A nanobody against a bacterial cyclophilin-like fold protein

Target sequence: MPDTVRLSIDYQTFEIALYDNATTRAMCAALPQTIAMTRWGGEYYGSFSTRIAVDSDRRSDFQPGEVALWPAGNAFCIFFGPTPVSTGETPRMASPGVAIGKIAGDIEALHEMDDDIVATLSK

Starting nanobody: DVQLQASGGGSVQAGGSLRLSCVASQNLDDAYDVGWYRQVPGSQRERVALILLGYASYAGSVEGRFTISRDNAKNSIYLQMNNLKPEDSAVYYCRAKFVNIYWGQGTQVTVSS

Predicted complex (target, then binder):
Amino acid sequence: MPDTVRLSIDYQTFEIALYDNATTRAMCAALPQTIAMTRWGGEYYGSFSTRIAVDSDRRSDFQPGEVALWPAGNAFCIFFGPTPVSTGETPRMASPGVAIGKIAGDIEALHEMDDDIVATLSK
Amino acid sequence: DVQLQASGGGSVQAGGSLRLSCVASQNLDDAYDVGWYRQVPGSQRERVALILLGYASYAGSVEGRFTISRDNAKNSIYLQMNNLKPEDSAVYYCRAKFVNIYWGQGTQVTVSS
């Protein structure tokens, strides 16, 4: 399993530093993935094309720049700000999910992107 | 294969109201998000409203004036549009996201001043 994966959106490229769990290993085995994503406040979400195994370690609160699996939608999630279910300034997932990793570096470009985007995850 | 049938468009004067409807050919319980988009000729289709797991969100230009809802018993998605402005004139499309994304055929809304 690689330490990082590439996330590409339009002309932007991001590096994601991966956590090590059953979900990240399953996701890496399914790459590359092209995901149609929808913006939801400070989050983008979109379903993987194949079922991704769900690790037992789940949480609802995330940090800006974190990415995660949302099991209910089999969805890849990118957090960059508060979502409609957040109770404060930090991202909150709609229901508990599995942390996948964190984007290294600047994420401000995510705030300027469209309501619907196409993202590519690759090794 | 899911089919979405949009209706309820028409012509109204500024300040008027319309209610758009979208009927799905299969059970909407399986759709985790539903939404309404609009498009003016020559422009990109833009999102107007979205429901994700019961949480509604709106484009800033329509917030406070439009309400999205769904009625699973009728396999329907609605958009109540109040205090309509000429800038709201567009073809409106419903969308539902299951495993795949499905679009309705669109319904024309024309708001005259």

The site on this cyclophilin-like fold protein lay mostly on strands, which carried Ala36 to Trp40, Tyr45 to Ser47, Trp70 and Asp116. Target loops added Pro84, Val85, Ala94 and Asp115, and a helix supplied Gly73. The nanobody met this surface with its three binding loops (CDR1 to CDR3) and with framework Tyr37 and Arg47. Numbering is sequential along each chain rather than by an antibody scheme.

All structures and binding outcomes here were computed, not measured. Each variant carried substitutions in the nanobody and was compared with the parent sequence, the best design up to that point.

1. Asp30Gly removed a CDR1 carboxylate that had no steady contact with the target. Computed binding was essentially unchanged, and the parent sequence was kept. Glycine made no steady contact either, suggesting that this position lay outside the interface.

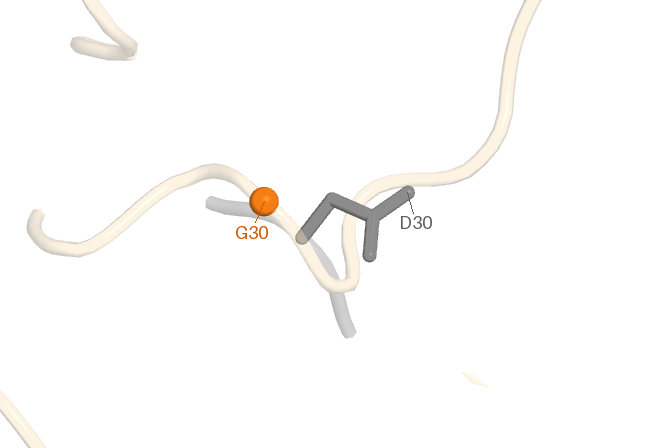
Asp30Gly, with no target residue near enough to draw; close-ups show old side chains in gray, new ones in orange and target residues in blue. Each close-up shows one of several predicted models, with close polar atoms joined by dashes; only those that persist from model to model count as bonds in the text.

2. Tyr55Ala+Arg95Met replaced a CDR2 ring lying against target Trp40 and Val85, and a CDR3 arginine that hydrogen-bonded to target Thr38 and formed a salt bridge with Asp116. The pair was predicted to weaken binding greatly. No reliable pose emerged. Lost ring packing, lost charge pairing or both could have been responsible.

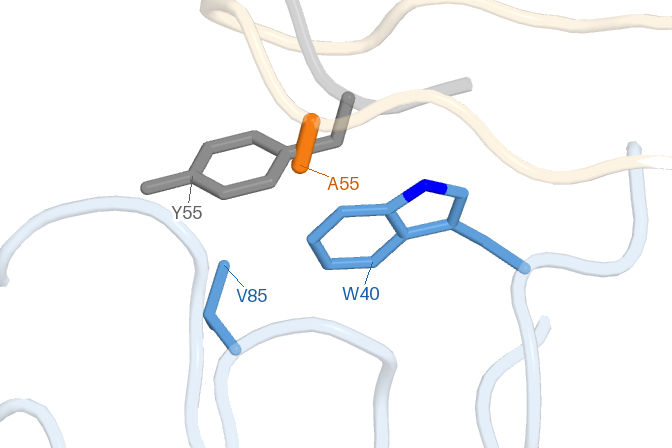
Tyr55Ala beside target Trp40 and Val85.

3. Leu50Ile+Leu52Asp altered two CDR2 leucines, the first resting on target Thr38 and the second on target Trp40 and Tyr45. Computed binding fell steeply, and the nanobody could not be placed with confidence. Burying a carboxylate against aromatic rings is costly, though the branching of isoleucine may also have fitted poorly.

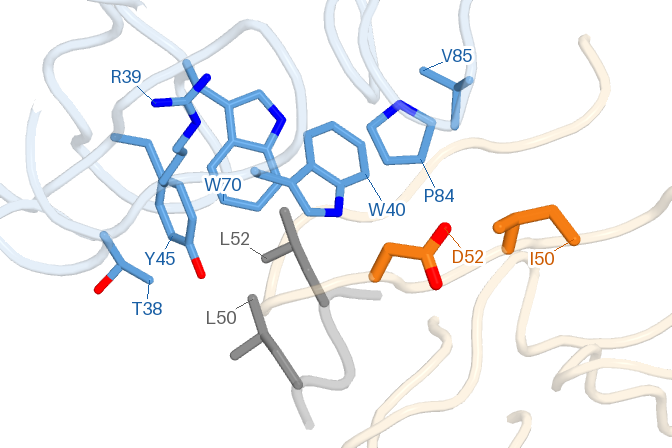
Leu50Ile+Leu52Asp near target Thr38, Trp40 and Tyr45.

4. Ser57Thr added a methyl group to a CDR2 residue with no steady target contact. This was predicted to strengthen binding, and the variant became the parent sequence. Threonine brushed target Trp40 and Pro84, so a little extra nonpolar contact was the likely benefit.

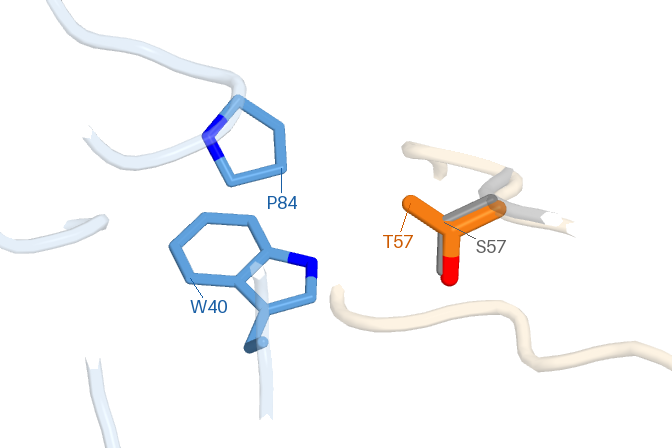
Ser57Thr beside target Trp40 and Pro84.

5. Leu52Ala+Leu53Met changed neighboring CDR2 residues. In the new parent sequence, Leu52 touched target Trp40, Tyr45 and Trp70, while Leu53 touched Trp70. Computed binding held about level, and the pair was not adopted. Alanine retained Trp40 and Tyr45, and methionine reached all three rings plus target Ala94, perhaps compensating for its smaller neighbor. Nanobody Asp33 gained a hydrogen bond to target Thr38, but nanobody Tyr32 lost several contacts.

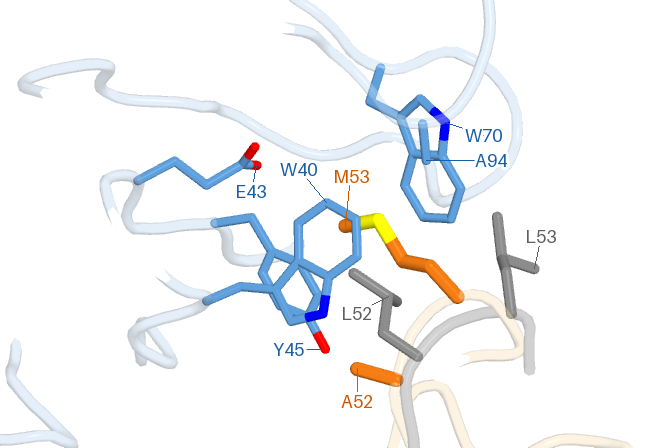
Leu52Ala+Leu53Met among target Trp40, Tyr45, Trp70 and Ala94.

6. Arg95Ser+Lys97Thr removed two positive charges from CDR3. Both residues had hydrogen-bonded to target Thr38, and the arginine had also paired with target Asp116. The variant was expected to be a much weaker binder. Neither replacement held a steady contact, probably because both were too short to reach.

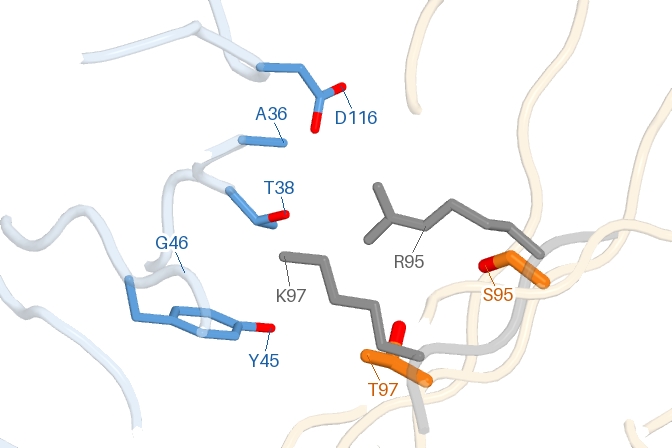
Arg95Ser+Lys97Thr near target Ala36, Thr38 and Asp116.

7. Leu50Phe+Lys97Gln exchanged the leucine packed against target Thr38 and the lysine hydrogen-bonded to it. Computed binding went down sharply. Phenylalanine still touched Thr38 and glutamine bonded to target Ser47, but the salt bridge from nanobody Arg95 to target Asp116 disappeared. The larger ring may have displaced neighboring contacts.

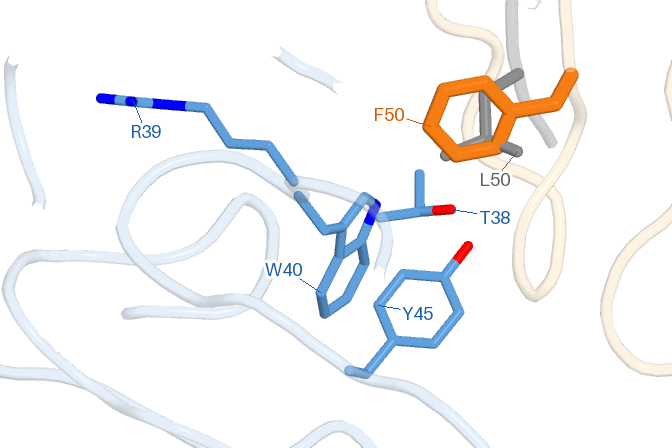
Leu50Phe beside target Thr38, Arg39, Trp40 and Tyr45.

8. Leu50Ser+Thr57Leu shrank the side chain on target Thr38 and enlarged the one grazing target Trp40 and Pro84. Together they were predicted to weaken binding severely. With no dependable pose, a gap at position 50 and crowding at 57 both remained possible explanations.

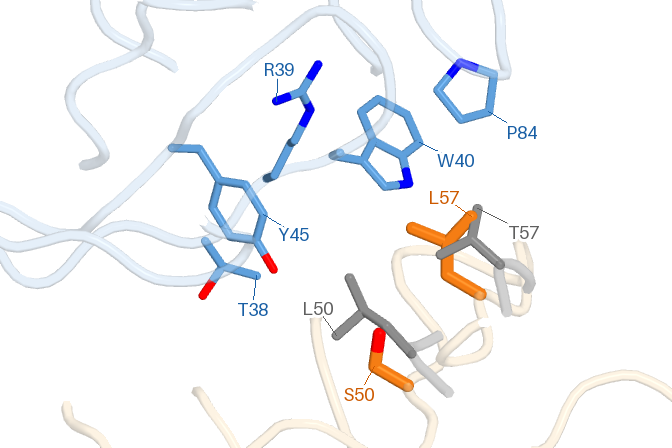
Leu50Ser+Thr57Leu near target Thr38, Trp40 and Pro84.

9. Tyr32Gln+Leu50Tyr replaced a CDR1 tyrosine that lay against target Tyr45, Trp70 and Gly73 and hydrogen-bonded to Ser47, along with the leucine on target Thr38. Computed binding went down. Glutamine kept only Tyr45 and Ser47. The new tyrosine touched target Thr38 and Trp40, but nanobody Lys97 lost its bond to Thr38, possibly through crowding.

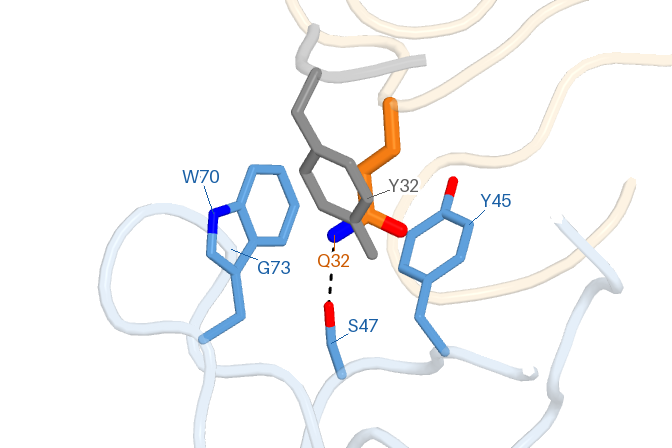
Tyr32Gln beside target Tyr45, Ser47, Trp70 and Gly73.

10. Leu52Ile+Thr57Asn changed the leucine spanning target Trp40, Tyr45 and Trp70 and the threonine near target Trp40 and Pro84. A weaker binder was expected. Isoleucine lost Trp70 and asparagine lost Pro84. Despite some new contacts elsewhere, nanobody Tyr32 also let go of target Tyr45 and Ser47, suggesting a shift in the fit.

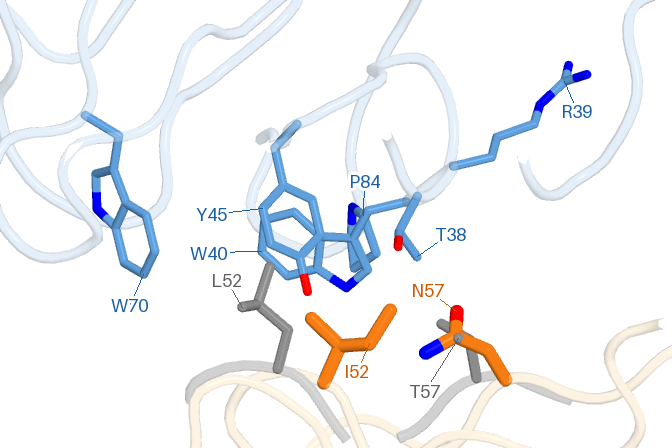
Leu52Ile+Thr57Asn near target Trp40, Tyr45, Trp70 and Pro84.

11. Leu50Ser+Arg95Tyr replaced the leucine on target Thr38 and the arginine linking target Thr38 and Asp116. Computed binding dropped heavily. No trustworthy pose was found, plausibly because serine offered little packing surface and tyrosine could not form a salt bridge.

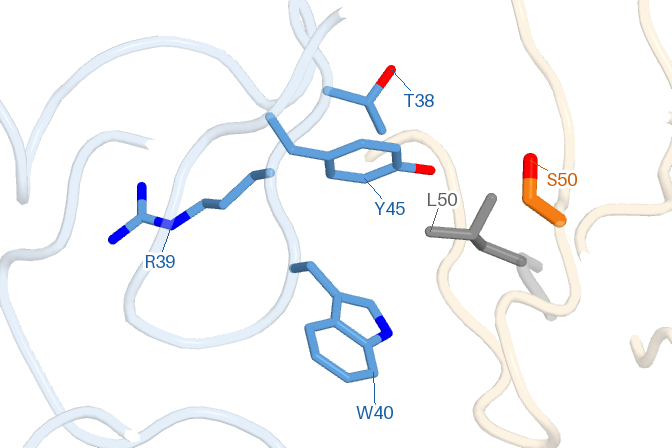
Leu50Ser beside target Thr38, Arg39, Trp40 and Tyr45.

12. Tyr32Glu+Val99Thr altered the tyrosine contacting target Tyr45, Ser47, Trp70 and Gly73, and a CDR3 valine that grazed Ser47. Predicted binding stayed about the same, so the parent sequence stood. Glutamate kept only the Ser47 hydrogen bond, and threonine made no steady contact. Nanobody Arg47 moved its salt bridge from target Asp115 to Asp116, and nanobody Tyr55 gained target Pro84. These adjustments may have offset the lost ring.

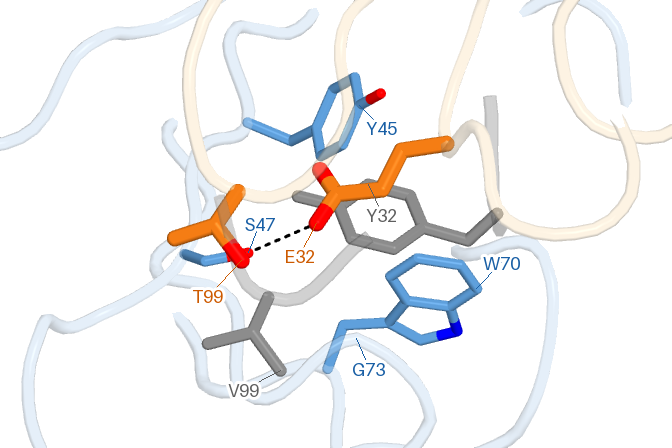
Tyr32Glu+Val99Thr near target Tyr45, Ser47, Trp70 and Gly73.

13. Leu52Ile+Lys97Asn changed the leucine on target Trp40, Tyr45 and Trp70 and the lysine bonded to target Thr38. Computed binding scarcely moved, and neither substitution was retained. Isoleucine again lost Trp70, and asparagine had no steady partner. Both old contacts thus seemed dispensable here, which cast suspicion on the accompanying substitutions in variants 6, 7 and 10.

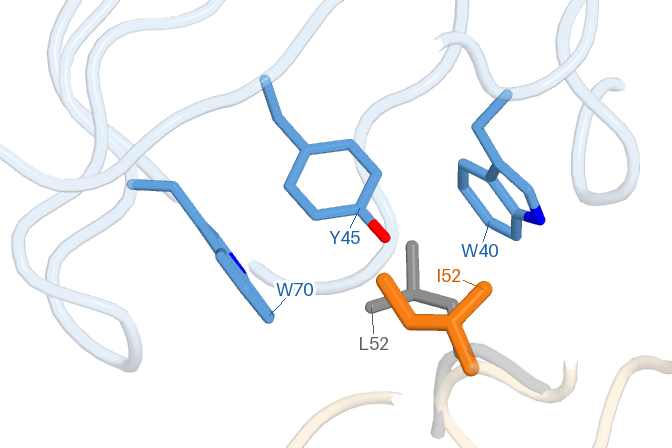
Leu52Ile among target Trp40, Tyr45 and Trp70.

14. Lys97Arg+Val99Ala lengthened the basic side chain bonded to target Thr38 and trimmed the valine near target Ser47. The variant was expected to be a much stronger binder and became the parent sequence. Arginine bonded to both Thr38 and the backbone of target Ala36, while alanine still grazed Ser47. The extra bond or reduced bulk in CDR3 may have helped, but their effects were not separated.

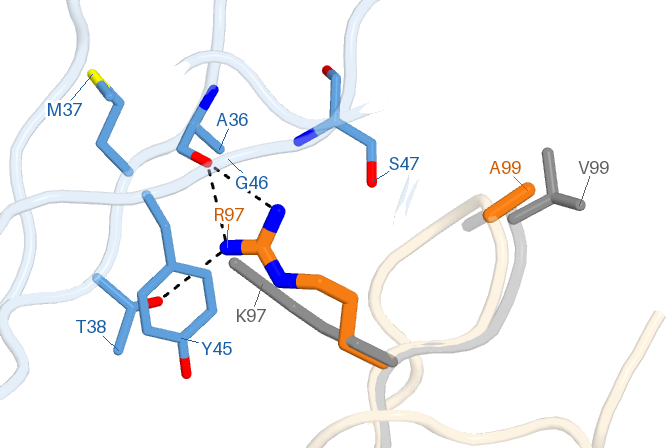
Lys97Arg+Val99Ala near target Ala36, Thr38 and Ser47.

15. Gly54Ile+Phe98Gly added a side chain in CDR2, where there had been no steady contact, and removed a CDR3 ring that only skimmed target Ser47. Computed binding went up, and both were carried forward. Isoleucine made no steady contact, but the backbone of Gly98 hydrogen-bonded to Ser47, and nanobody Tyr32 gained a bond to that serine's backbone. Glycine may have let the loop settle closer, although a contribution from isoleucine could not be excluded.

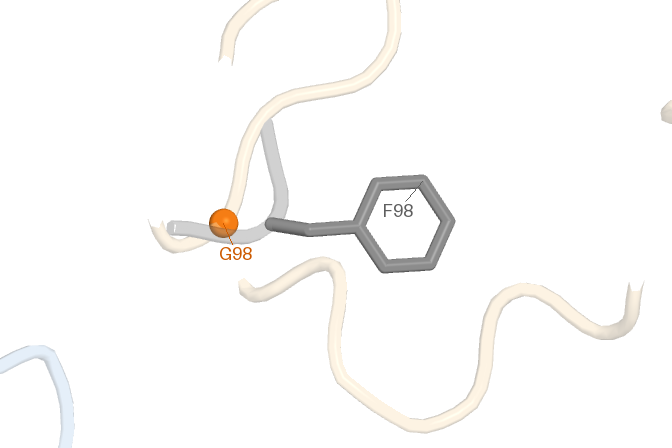
Phe98Gly, with no target residue close enough to be drawn.

16. Leu50Arg+Leu53Phe enlarged the leucines resting on target Thr38 and Trp70, respectively. The pair was predicted to weaken binding markedly. Arginine bonded to target Tyr45 and the Arg39 backbone and lay against Trp40, while phenylalanine touched target Trp70, Ala94 and Ser95. However, nanobody Tyr37 lost its hold on target Asp116, so the new contacts apparently came at the expense of more useful ones.

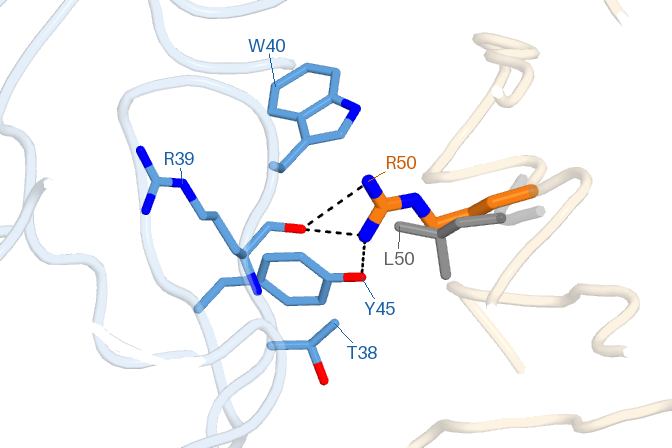
Leu50Arg beside target Thr38, Arg39, Trp40 and Tyr45.

17. Tyr32Ile+Leu50Asp replaced the tyrosine that packed against target Tyr45, Trp70 and Gly73 and bonded to Ser47, plus the leucine on target Thr38. A far weaker binder was expected. Isoleucine kept only Tyr45 and Gly73, and aspartate found no steady partner. Nanobody Tyr37 and Arg47 lost their bonds to target Asp116 and Arg39, respectively, suggesting that the disruption had spread to the framework.

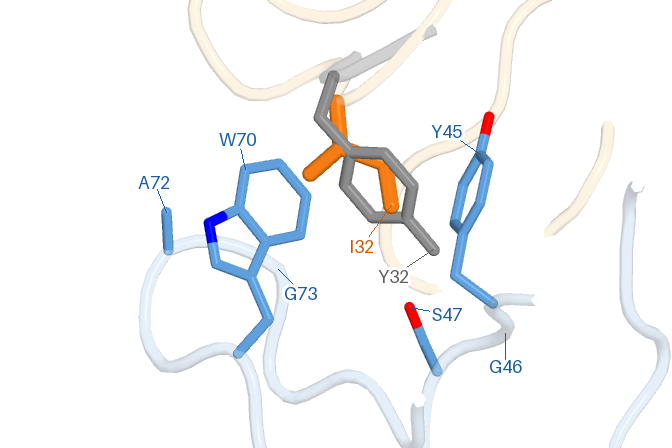
Tyr32Ile near target Tyr45, Ser47, Trp70 and Gly73.

18. Arg97Lys restored the original residue where arginine had bonded to target Thr38 and the Ala36 backbone. Computed binding was little changed, and arginine stayed. Lysine made both bonds and another to the backbone of target Tyr45. Either basic residue therefore seemed adequate, hinting that Val99Ala had mattered in variant 14, although the surrounding sequence had since changed.

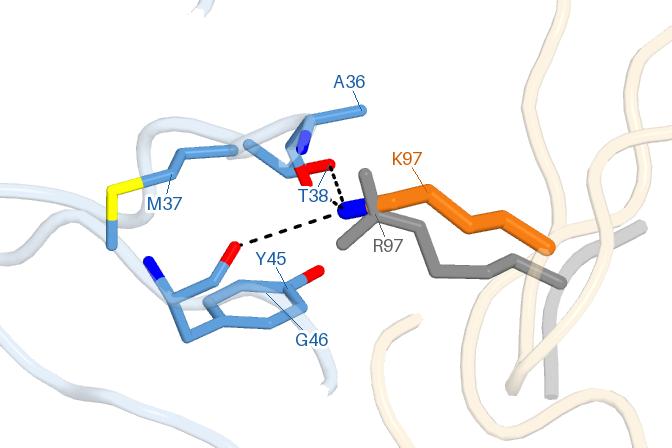
Arg97Lys near target Ala36, Thr38 and Tyr45.

19. Tyr32Thr shortened the residue that lay on target Tyr45, Trp70 and Gly73 and bonded to both the side chain and backbone of Ser47. It was predicted to weaken binding and was not kept. Threonine only grazed target Trp70, Ala72 and Gly73, and nanobody Gly98 also lost its Ser47 bond. Threonine probably lacked the reach to Ser47 that tyrosine, glutamine and glutamate had shown.

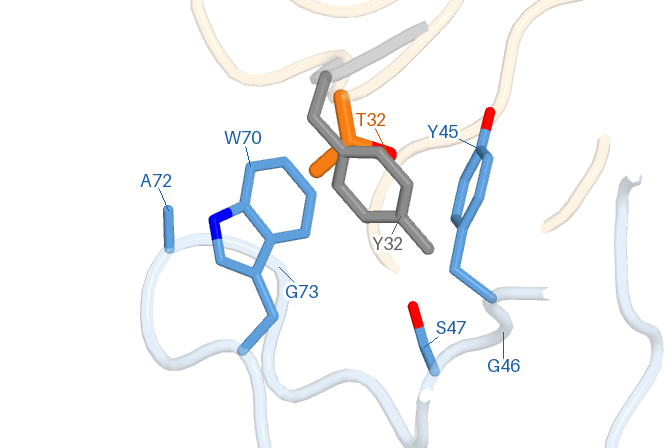
Tyr32Thr near target Ser47, Trp70, Ala72 and Gly73.

The best design was variant 15, carrying Gly54Ile+Ser57Thr+Lys97Arg+Phe98Gly+Val99Ala. It was expected to be a much stronger binder than the starting nanobody, and its interface was modelled with confidence.

Final nanobody: DVQLQASGGGSVQAGGSLRLSCVASQNLDDAYDVGWYRQVPGSQRERVALILLIYATYAGSVEGRFTISRDNAKNSIYLQMNNLKPEDSAVYYCRARGANIYWGQGTQVTVSS

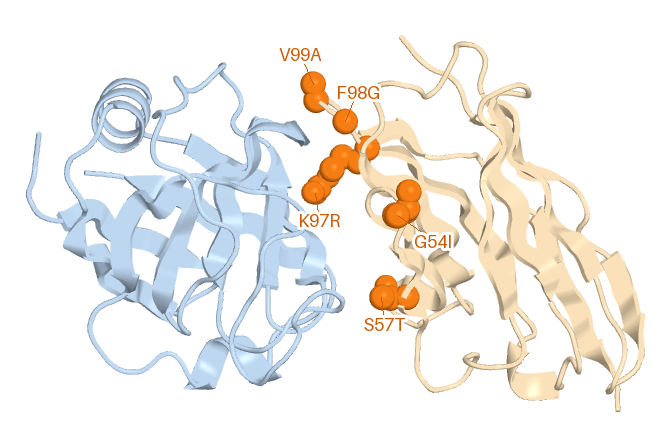
The final complex, with the target pale blue, the nanobody pale orange and side chains that differ from the start as orange spheres.

For this target, the predictions favored nonpolar CDR2 side chains over the aromatic patch of target Trp40, Tyr45 and Trp70. Nanobody Leu52, Leu53 and Tyr55 provided that cover, with some latitude at 52 and 53, and Thr57 extended it to target Pro84. They also favored nanobody Leu50 against target Thr38 and nanobody Arg95 paired with target Asp116. Every variant that changed either was predicted to bind more weakly, though each carried a second substitution. Framework Tyr37 and Arg47 completed the hold on target Asp116 and Asp115.

Around target Ser47, the predictions favored a long hydrogen-bonding side chain at nanobody position 32, with tyrosine adding packing, and small residues at 98 and 99. Arginine or lysine at nanobody position 97 served target Ala36 and Thr38 about equally well. The choices to avoid were an acid at nanobody position 52, threonine at 32, loss of the charge at 95, and replacement of Leu50, even by a larger residue that made new contacts of its own.